The target was threonylcarbamoyl-AMP synthase from a Gammaproteobacteria bacterium: MEREEKIELAANVVRDDGIIGYPTEGVWGLGCNPFSEKAVERLLRLKKRTKDKGLLLVASEIDQFFPFLEGLEENNLAQLDKIWPGPVSFLVPDNGVAPEWIVGANETLGLRVSAHPEVKSLCDQVGPLVSTSANITGFPPVKSAEDFLVYFEDEIDYVLEGSLGGLEKPTEIRHIITGEVFR

The starting design was a 91-residue minibinder: MKEEFKRKLRPMSKEELKRAGDLLLEKIKAGDNEAAFEVLVDSFRASENENVKELFRQLGREYKEGILSFPEIYERLVRVRAENNGNLYSI

Backbone model:
């Protein structure tokens, strides 16, 4: 199966409120339609993760995030534009646009415009995509697409094959206003 | 007979089961649950034998569901290796 056909299959699963596995810069990820409460609830159950912790979103370009960025000062927007696309996630103030099941109990929303080719191609087709590690609390990280069968059985609707982006450390998380680095 | 058909019917490799069991026991003795689980995942990923892959996938699931502990999984690997009369087709 050609790369474009694999991307289209994954995108269709997202559009149908399914759960996908996919490679990112440093870890394998789980993703779904962020605007589907049903899909996000199912993803949280798979991860054994509380709704309160919130979820990151990824996109292929900053324009896909513009509703979430409304209200940011011009110098903060310029910082995002200078750094993105890249392996840095920013915590931006929640302006009320993002669904509550994405923001959780936080006052900020985590966003990243990814340079990873598979993530970029997916988001070009579906817009903003949920991005969380494909790990279960208390278990080692997923290391390949095949590992999903052991971790999740048939609970993942499609796993997009690909290569991790070679990042040797977790992506940085930084608050856009204060500049605080959380990891 | 087609190569694909022969591959699907191959019995489990006793060497793969022994190697996995020895590694698992080592991690159990070390008290390292993450490394013990990694033995199951690595054994699944590394095998070209569909019966071995299915066994380790099922063992991983049963551990995650709280059905089996790692010592019980080790005992299962020893039993399956010993009892197969040359045939290790399923749990």
């Amino acid at each position: 199966m050609e790369r474009e056909e694999k991307i289209e299959l994954a995108a269709n699963v997202v559009r149908d409120d399914g759960i996908i596995g996919y490679p990112t810069e440093g870890v394998w990820g789980l993703g779904c339609n962020p605007f589907s409460e049903k899909a996000v609830e199912r993803l949280l159950r798979l991860k054994k993760r509380t709704k309160d912790k919130g979820l990151l979103l990824v996109a292929s370009e900053i324009d896909q995030f513009f509703p979430f960025l409304e209200g940011l000062e011009e110098n903060n927007l310029a910082q995002l534009d200078k750094i993105w696309p890249g392996p840095v996630s920013f915590l931006v103030p929640d302006n009320g646009v993002a669904p509550e099941w994405i923001v959780g109990a936080n006052e900020t929303l985590g966003l990243r415009v990814s340079a990873h080719p598979e993530v970029k191609s997916l988001c070009d087709q579906v817009g903003p995509l949920v991005s969380t590690s494909a790990n279960i609390t208390g278990f080692p990280p997923v290391k390949s697409a095949e590992d999903f069968l052991v971790y999740f059985e048939d609970e993942i609707d499609y796993v997009l094959e690909g290569s991790l982006g070679g990042l040797e450390k977790p992506t940085e998380i930084r608050h856009i206003i204060t500049g605080e680095v959380f990891r | 007979m087609k190569e694909e058909f022969k591959r699907k019917l191959r019995p489990m490799s006793k060497e793969e089961l022994k190697r996995a069991g020895d590694l698992l026991l080592e991690k159990i003795k070390a008290g390292d649950n993450e490394a013990a689980f990694e033995v199951l995942v690595d054994s699944f990923r590394a095998s070209e034998n569909e019966n071995v892959k299915e066994l380790f996938r099922q063992l991983g699931r049963e551990y995650k569901e709280g059905i089996l502990s790692f010592p019980e999984i080790y005992e299962r690997l020893v039993r399956v290796r010993a009892e197969n009369n040359g045939n290790l087709y399923s749990i």

The site combined a target loop, including Phe139, Pro140 and Lys143, with a helical stretch presenting acidic Glu146 and Asp147 beside nonpolar Leu149, Val150 and Tyr151. Glu153 lay just beyond. The binder faced this surface with its second and third helices. Below, residues numbered above 100 are the target's and all others are the binder's.

All structures and effects were computed, and none was confirmed by experiment. Each variant was made from, and compared with, the best design so far, called the template.

## Variant 1: positions 45 and 63

Histidine in place of Arg45 was combined with isoleucine in place of Tyr63. The arginine, on helix 2, had touched Glu146 and formed a salt bridge with Asp147; the tyrosine, on helix 3, had rested against Phe139. The calculation strongly disfavored the pair and gave no reliable pose. Losing either the charge or the aromatic contact could have been responsible.

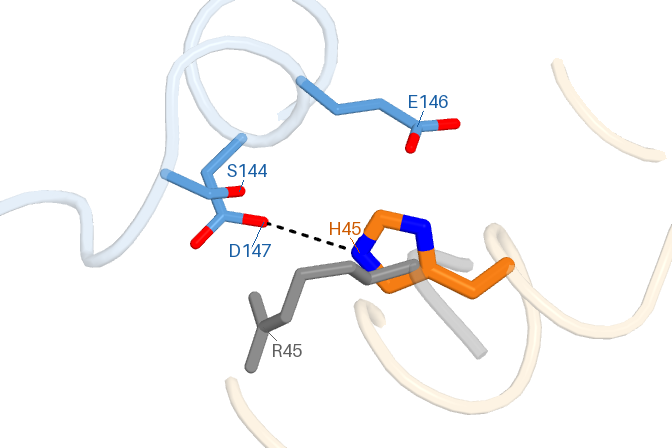
Histidine in place of Arg45 near Ser144, Glu146 and Asp147, with the old side chain gray, the new one orange and target residues blue. Here and below, any dashes link polar atoms that lie close in one sampled model; some don't hold up in repeat predictions, and the text doesn't count them.

## Variant 2: position 57

Methionine in place of Arg57 altered a helix 3 residue that lay against Leu149 and paired with Glu153. The change was expected to reduce affinity greatly, and the binder's placement became uncertain. Methionine is long and flexible but uncharged, so the guanidinium group probably mattered beside this acidic surface.

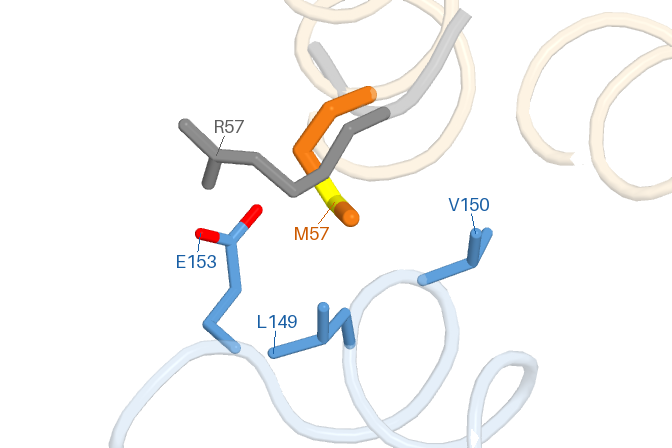
Methionine in place of Arg57, overlaid on the template's pose, with Leu149, Val150 and Glu153.

## Variant 3: position 34

Lysine in place of Glu34 reversed a charge on helix 2, where the glutamate had touched Pro140. The variant came out behind in the prediction, without a dependable pose. A positive charge may have been unwelcome near the loop carrying Lys143.

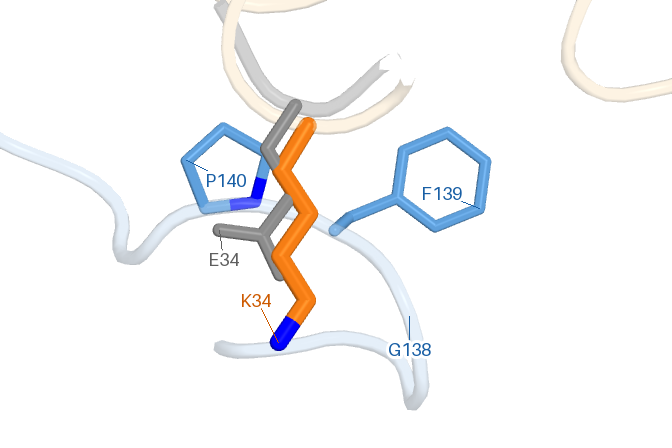
Lysine in place of Glu34, with Gly138, Phe139 and Pro140.

## Variant 4: positions 38, 41 and 57

This variant had tryptophan in place of Glu38, methionine in place of Val41 and glutamate in place of Arg57. Glu38 had touched Pro140 and paired with Lys143, Val41 had nestled against Asp147, Val150 and Tyr151, and Arg57 had met Leu149 and Glu153. The set was predicted to be highly deleterious, and no clear binding mode emerged. Lost salt bridges and added bulk were both plausible causes.

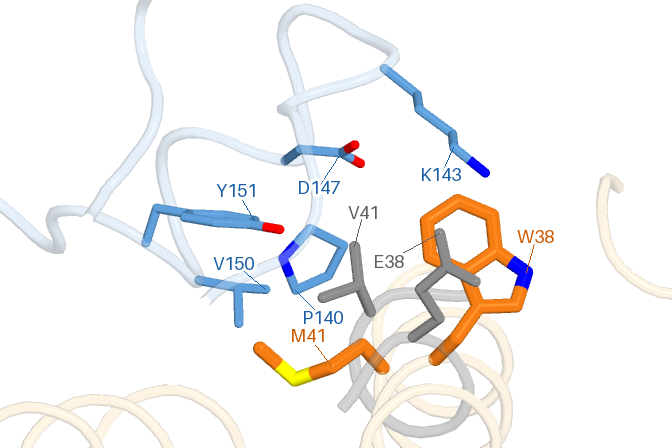
Tryptophan in place of Glu38 and methionine in place of Val41, overlaid on the template's pose, with Pro140, Lys143, Asp147, Val150 and Tyr151.

## Variant 5: positions 44 and 61

Isoleucine in place of Phe44 accompanied tyrosine in place of Arg61. The phenylalanine had covered Glu146, Leu149 and Val150, and the arginine had formed a salt bridge with Glu153. The modelled interaction got much weaker, leaving the pose unresolved. Either the missing ring at 44 or the missing charge at 61 might have accounted for this.

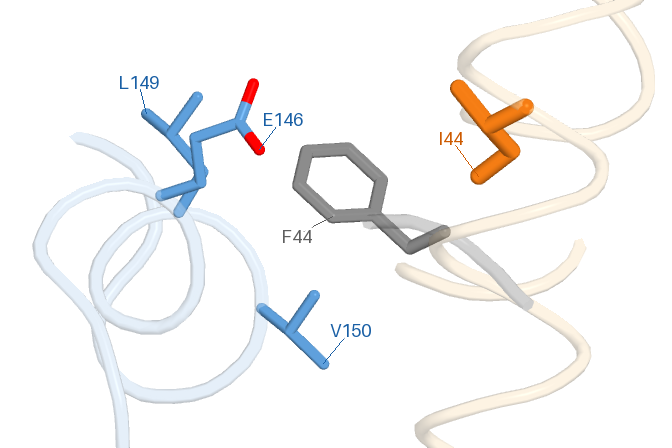
Isoleucine in place of Phe44, overlaid on the template's pose, with Glu146, Leu149 and Val150.

## Variant 6: position 61

Tyrosine in place of Arg61, the partner of Glu153, was next tried alone. It came out far behind in the prediction, again with no trustworthy pose. A neutral ring apparently could not replace the ion pair. Since this change sufficed for a large loss, the previous variant said little about isoleucine at 44.

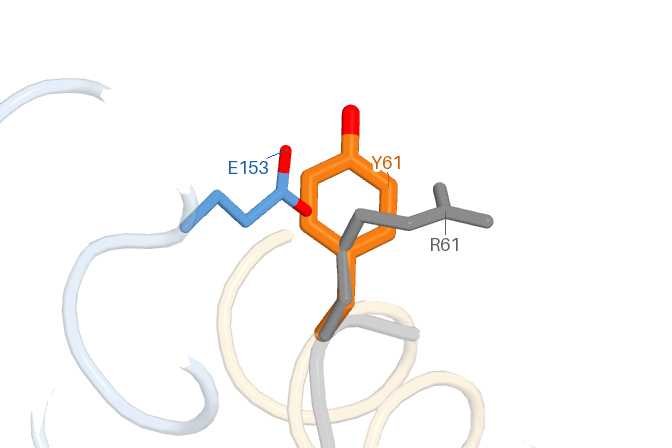
Tyrosine in place of Arg61, with Glu153.

## Variant 7: position 45

Serine in place of Arg45 shortened the side chain that had reached Glu146 and Asp147. A large drop in affinity was expected, and the binder could not be placed with confidence. Serine probably lacked both the reach and the charge to engage these acids.

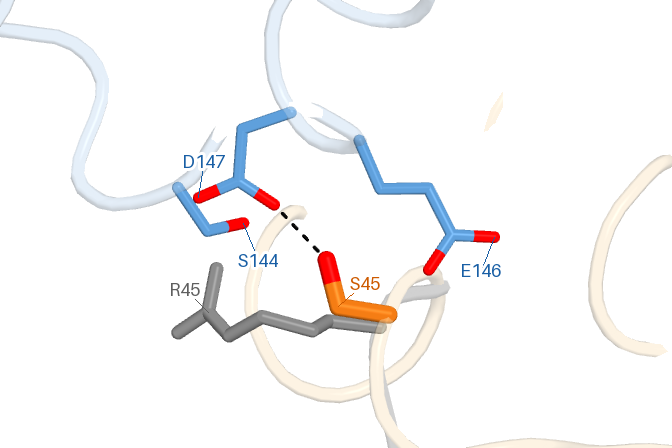
Serine in place of Arg45, with Ser144, Glu146 and Asp147.

## Variant 8: positions 37, 45 and 61

Tryptophan in place of Phe37 came with asparagine in place of both Arg45 and Arg61. Phe37 had sat against Phe139, Pro140 and Tyr151, while the arginines had paired with Asp147 and Glu153, respectively. The combination was heavily disfavored by the calculation, and its geometry was uncertain. Losing the arginines was probably enough, leaving the tryptophan's effect unknown.

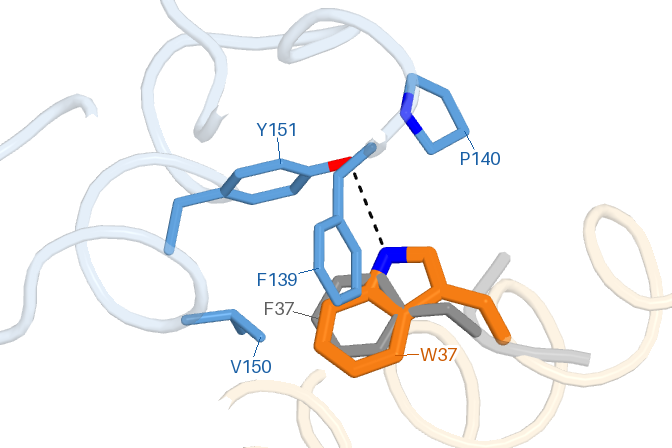
Tryptophan in place of Phe37, with Phe139, Pro140, Val150 and Tyr151.

## Variant 9: positions 41 and 60

Leucine in place of Val41 was paired with alanine in place of Gly60. The valine had touched Asp147, Val150 and Tyr151; the glycine, in helix 3, had only grazed Val150. The calculation favored the variant, which became the template. Leu41 kept Val150 and Tyr151 and exchanged Asp147 for Pro140, while Ala60 still just brushed Val150. Binder Arg45 now lay close to the like-charged Lys143. Better nonpolar packing or alanine's greater helix propensity may have helped, but the changes were not separated.

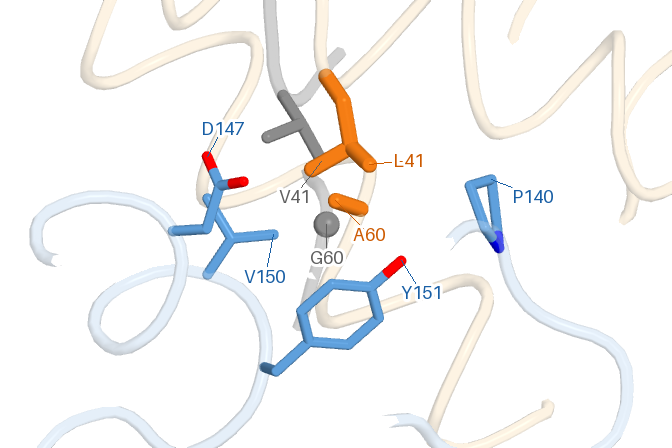
Leucine in place of Val41 and alanine in place of Gly60, with Pro140, Asp147, Val150 and Tyr151.

## Variant 10: position 45

Glutamine in place of Arg45 neutralized a residue that paired with Asp147 but also pressed against Lys143. The change was predicted to be severely deleterious and yielded no convincing pose. The salt bridge seemed to be worth more than any relief from repulsion.

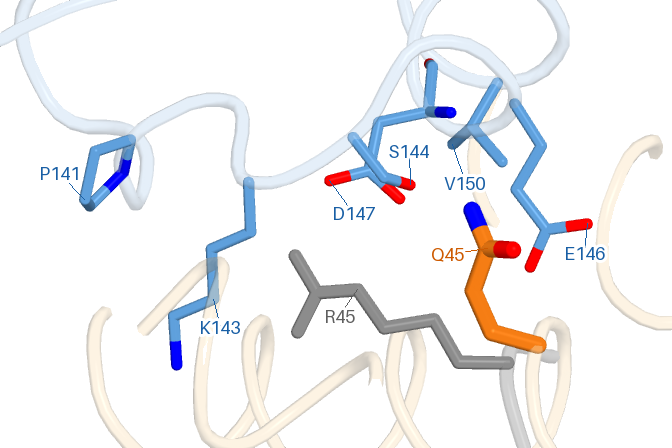
Glutamine in place of Arg45, overlaid on the template's pose, with Lys143, Ser144, Glu146 and Asp147 among the residues drawn.

## Variant 11: position 34

Methionine in place of Glu34 altered a residue that now touched Phe139 and Pro140. The change was expected to enhance affinity and was carried forward. Met34 kept those contacts and added Gly138. An uncharged, pliable side chain probably suited this nonpolar stretch better than glutamate or lysine.

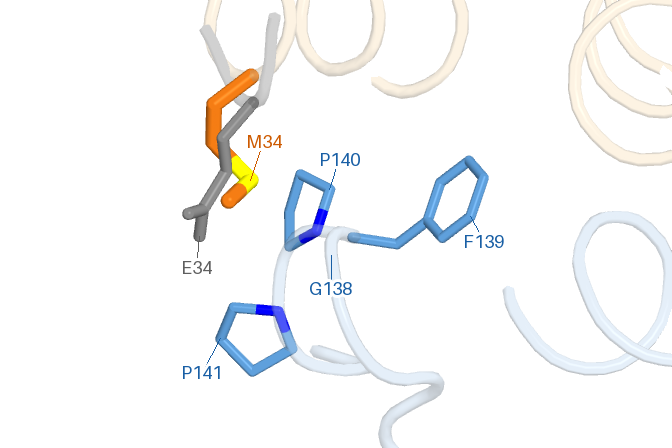
Methionine in place of Glu34, with Gly138, Phe139, Pro140 and Pro141.

## Variant 12: position 64

Isoleucine in place of Lys64 changed a helix 3 residue that lay on Phe139 and Tyr151 and hydrogen-bonded to the latter's backbone. The change was predicted to be neutral, and the template stayed. Ile64 retained both packing contacts, while Arg61 gained hydrogen bonds to the backbone of Val150 and Tyr151. Met34 lost Gly138 and Phe139, and Leu41 lost Pro140, so gains and losses may have cancelled.

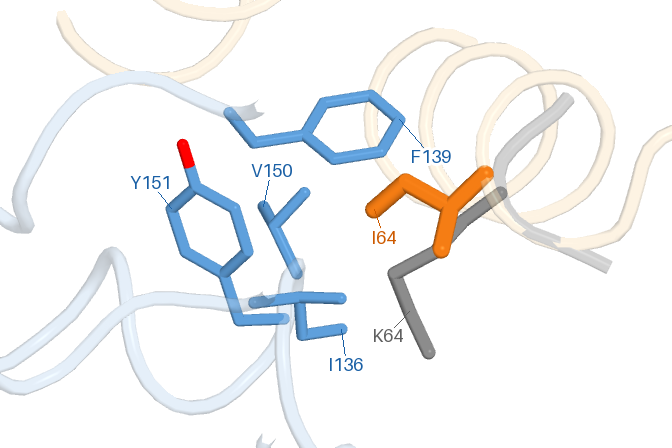
Isoleucine in place of Lys64, with Ile136, Phe139, Val150 and Tyr151.

## Variant 13: positions 41, 57 and 61

The changes were tryptophan in place of Leu41, histidine in place of Arg57 and glutamate in place of Arg61. Leu41 had contacted Pro140, Val150 and Tyr151, Arg57 now rested on Leu149 and Val150, and Arg61 paired with Glu153. The modelled interaction weakened sharply, with no settled pose. Repulsion between Glu61 and Glu153 was one likely contributor, and crowding at 41 another.

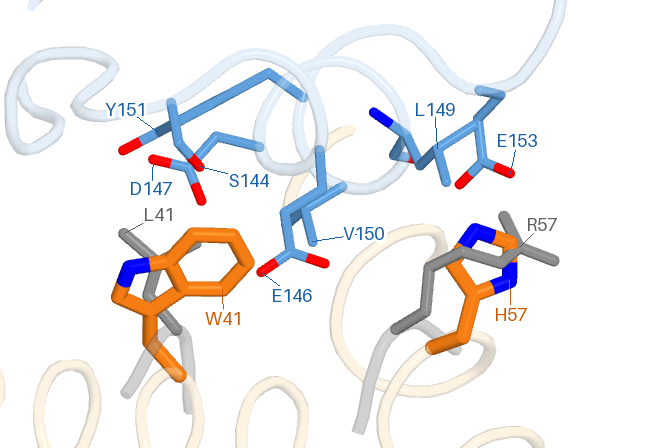
Tryptophan in place of Leu41 and histidine in place of Arg57, overlaid on the template's pose, with residues including Asp147, Leu149, Val150, Tyr151 and Glu153.

## Variant 14: positions 41 and 44

Valine in place of Leu41 was combined with tyrosine in place of Phe44. The leucine had touched Pro140, Val150 and Tyr151, and the phenylalanine Glu146, Leu149 and Val150. The variant came out behind in the prediction. Val41 met only Asp147 and Tyr151, and Tyr44 missed Leu149. Lys64 gained a hydrogen bond to the Val150 backbone but stopped packing against Tyr151. Thinner nonpolar contact may have been the cost.

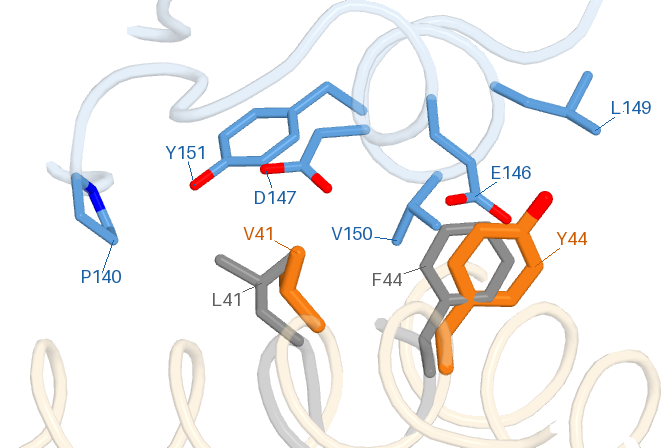
Valine in place of Leu41 and tyrosine in place of Phe44, with Pro140, Glu146, Asp147, Leu149, Val150 and Tyr151.

## Variant 15: positions 41, 44 and 64

Valine in place of Leu41 and tyrosine in place of Phe44 were joined by isoleucine in place of Lys64. Between them, the old residues had covered Phe139, Pro140, Glu146 and Leu149 through Tyr151. The set was predicted to be beneficial and became the template.

Val41 touched Asp147 and Tyr151, Tyr44 lay on Glu146 and Val150 and hydrogen-bonded to the Glu146 backbone, and Ile64 met Ile136 and Phe139. Binder Asp42 gained a salt bridge with Lys143. Arg45 bonded to Ser144 and touched Glu146, and its charge no longer crowded that of Lys143. Neither the isoleucine alone nor the other two changes had helped, so the benefit appeared cooperative, perhaps through a small shift in how the helices sat.

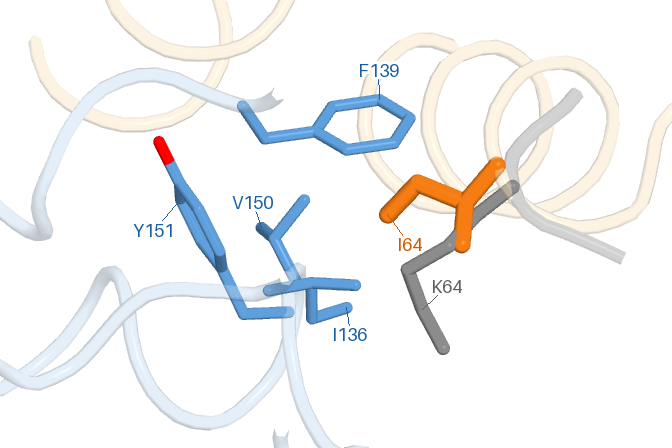
Isoleucine in place of Lys64, with Ile136, Phe139, Val150 and Tyr151.

## Variant 16: positions 44, 68 and 73

This variant carried leucine in place of Tyr44, isoleucine in place of Leu68 and alanine in place of Ile73. The tyrosine had engaged Glu146 and Val150; the others, in a loop and helix 4, had no steady target contact. The calculation strongly disfavored the set and left its pose in doubt. Loss of the ring or disturbance of the binder's own packing could have been the cause.

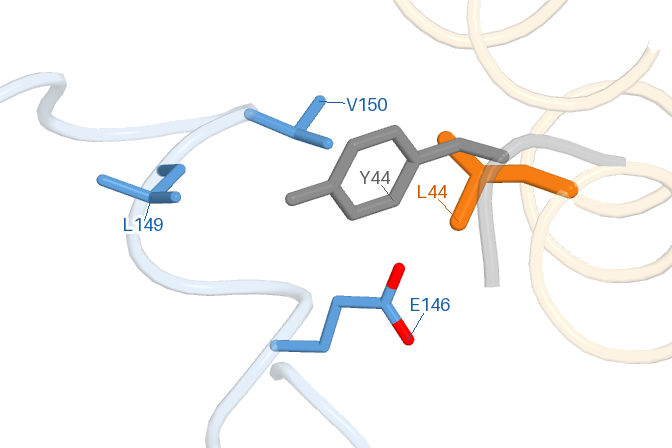
Leucine in place of Tyr44, with Glu146, Leu149 and Val150.

## Variant 17: positions 34, 44 and 63

Valine in place of Met34, leucine in place of Tyr44 and phenylalanine in place of Tyr63 were introduced together. The old residues had touched Pro140, Glu146 with Val150, and Phe139, respectively. Affinity was expected to fall steeply. Val34 and Phe63 kept their partners, but Leu44 lost Val150 and the backbone hydrogen bond. Although Arg61 and Ile64 picked up Val150, Val41 lost Tyr151, Arg45 lost Glu146 and Arg57 lost Leu149. Suspicion fell on position 44, though the leucine was never tested alone.

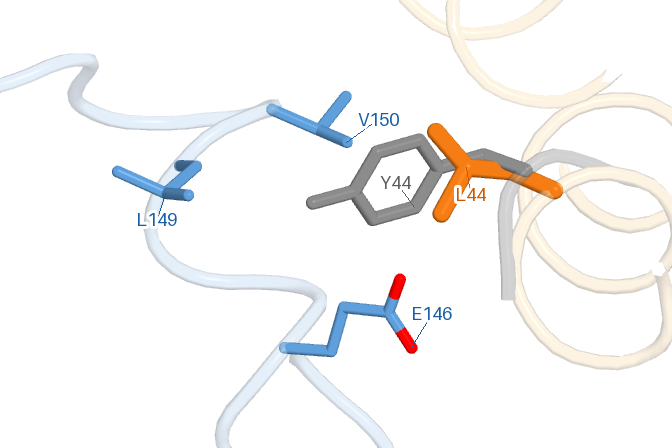
Leucine in place of Tyr44, with Glu146, Leu149 and Val150.

## Variant 18: positions 45 and 53

Histidine in place of Arg45 came with arginine in place of Lys53. Arg45 had touched Lys143 and Glu146, bonded to Ser144 and paired with Asp147; Lys53, on helix 3, had paired with Glu146. The variant came out far behind in the prediction. Arg53 preserved its salt bridge, and His45 hydrogen-bonded to Ser144, Glu146 and Asp147. Those bonds probably could not replace arginine's charge, in keeping with the other variants at 45.

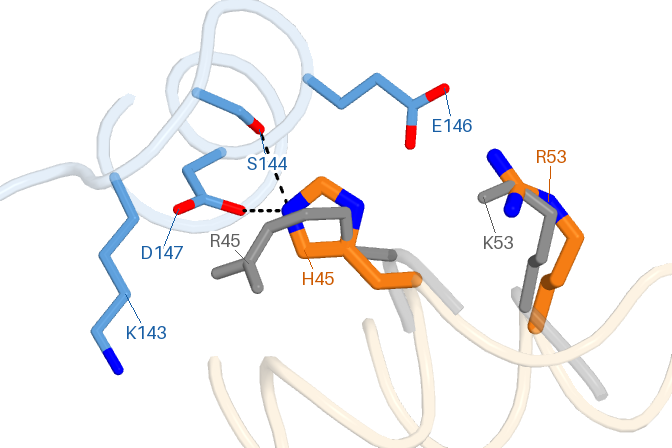
Histidine in place of Arg45 and arginine in place of Lys53, with Lys143, Ser144, Glu146 and Asp147.

## What the target favored

The best design was variant 15: MKEEFKRKLRPMSKEELKRAGDLLLEKIKAGDNMAAFEVLVDSYRASENENVKELFRQLAREYIEGILSFPEIYERLVRVRAENNGNLYSI

It differed from the start by Met34, Tyr44, Ala60 and Ile64, and came out far ahead of it in the prediction, with a confidently modelled interface.

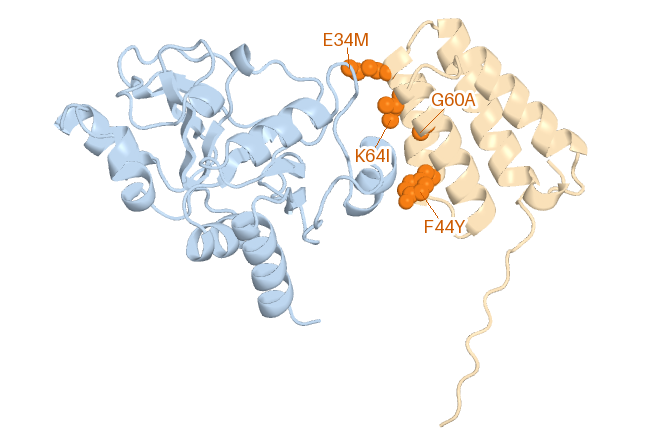
The final complex, with the target pale blue, the binder pale orange and side chains that differ from the start as orange spheres.

The predictions favored arginine at 45, facing Asp147; at 57, over Leu149 and Val150; and at 61, facing Glu153. Each suffered a large predicted loss when replaced alone. Binder Lys53 paired with Glu146, and Glu38 and Asp42 with Lys143, though their individual worth was not established.

Around the target's Ile136, Phe139, Pro140 and Tyr151, the favored design presented largely nonpolar side chains: Met34, Phe37, Tyr63 and Ile64. Position 41 took a modest aliphatic residue and 44 an aromatic ring, with valine and tyrosine favored only alongside Ile64.

The predictions argued against removing the arginine charges or placing lysine at 34. Less directly, because other changes came with them, they also warned against methionine or tryptophan at 41 and aliphatic residues at 44.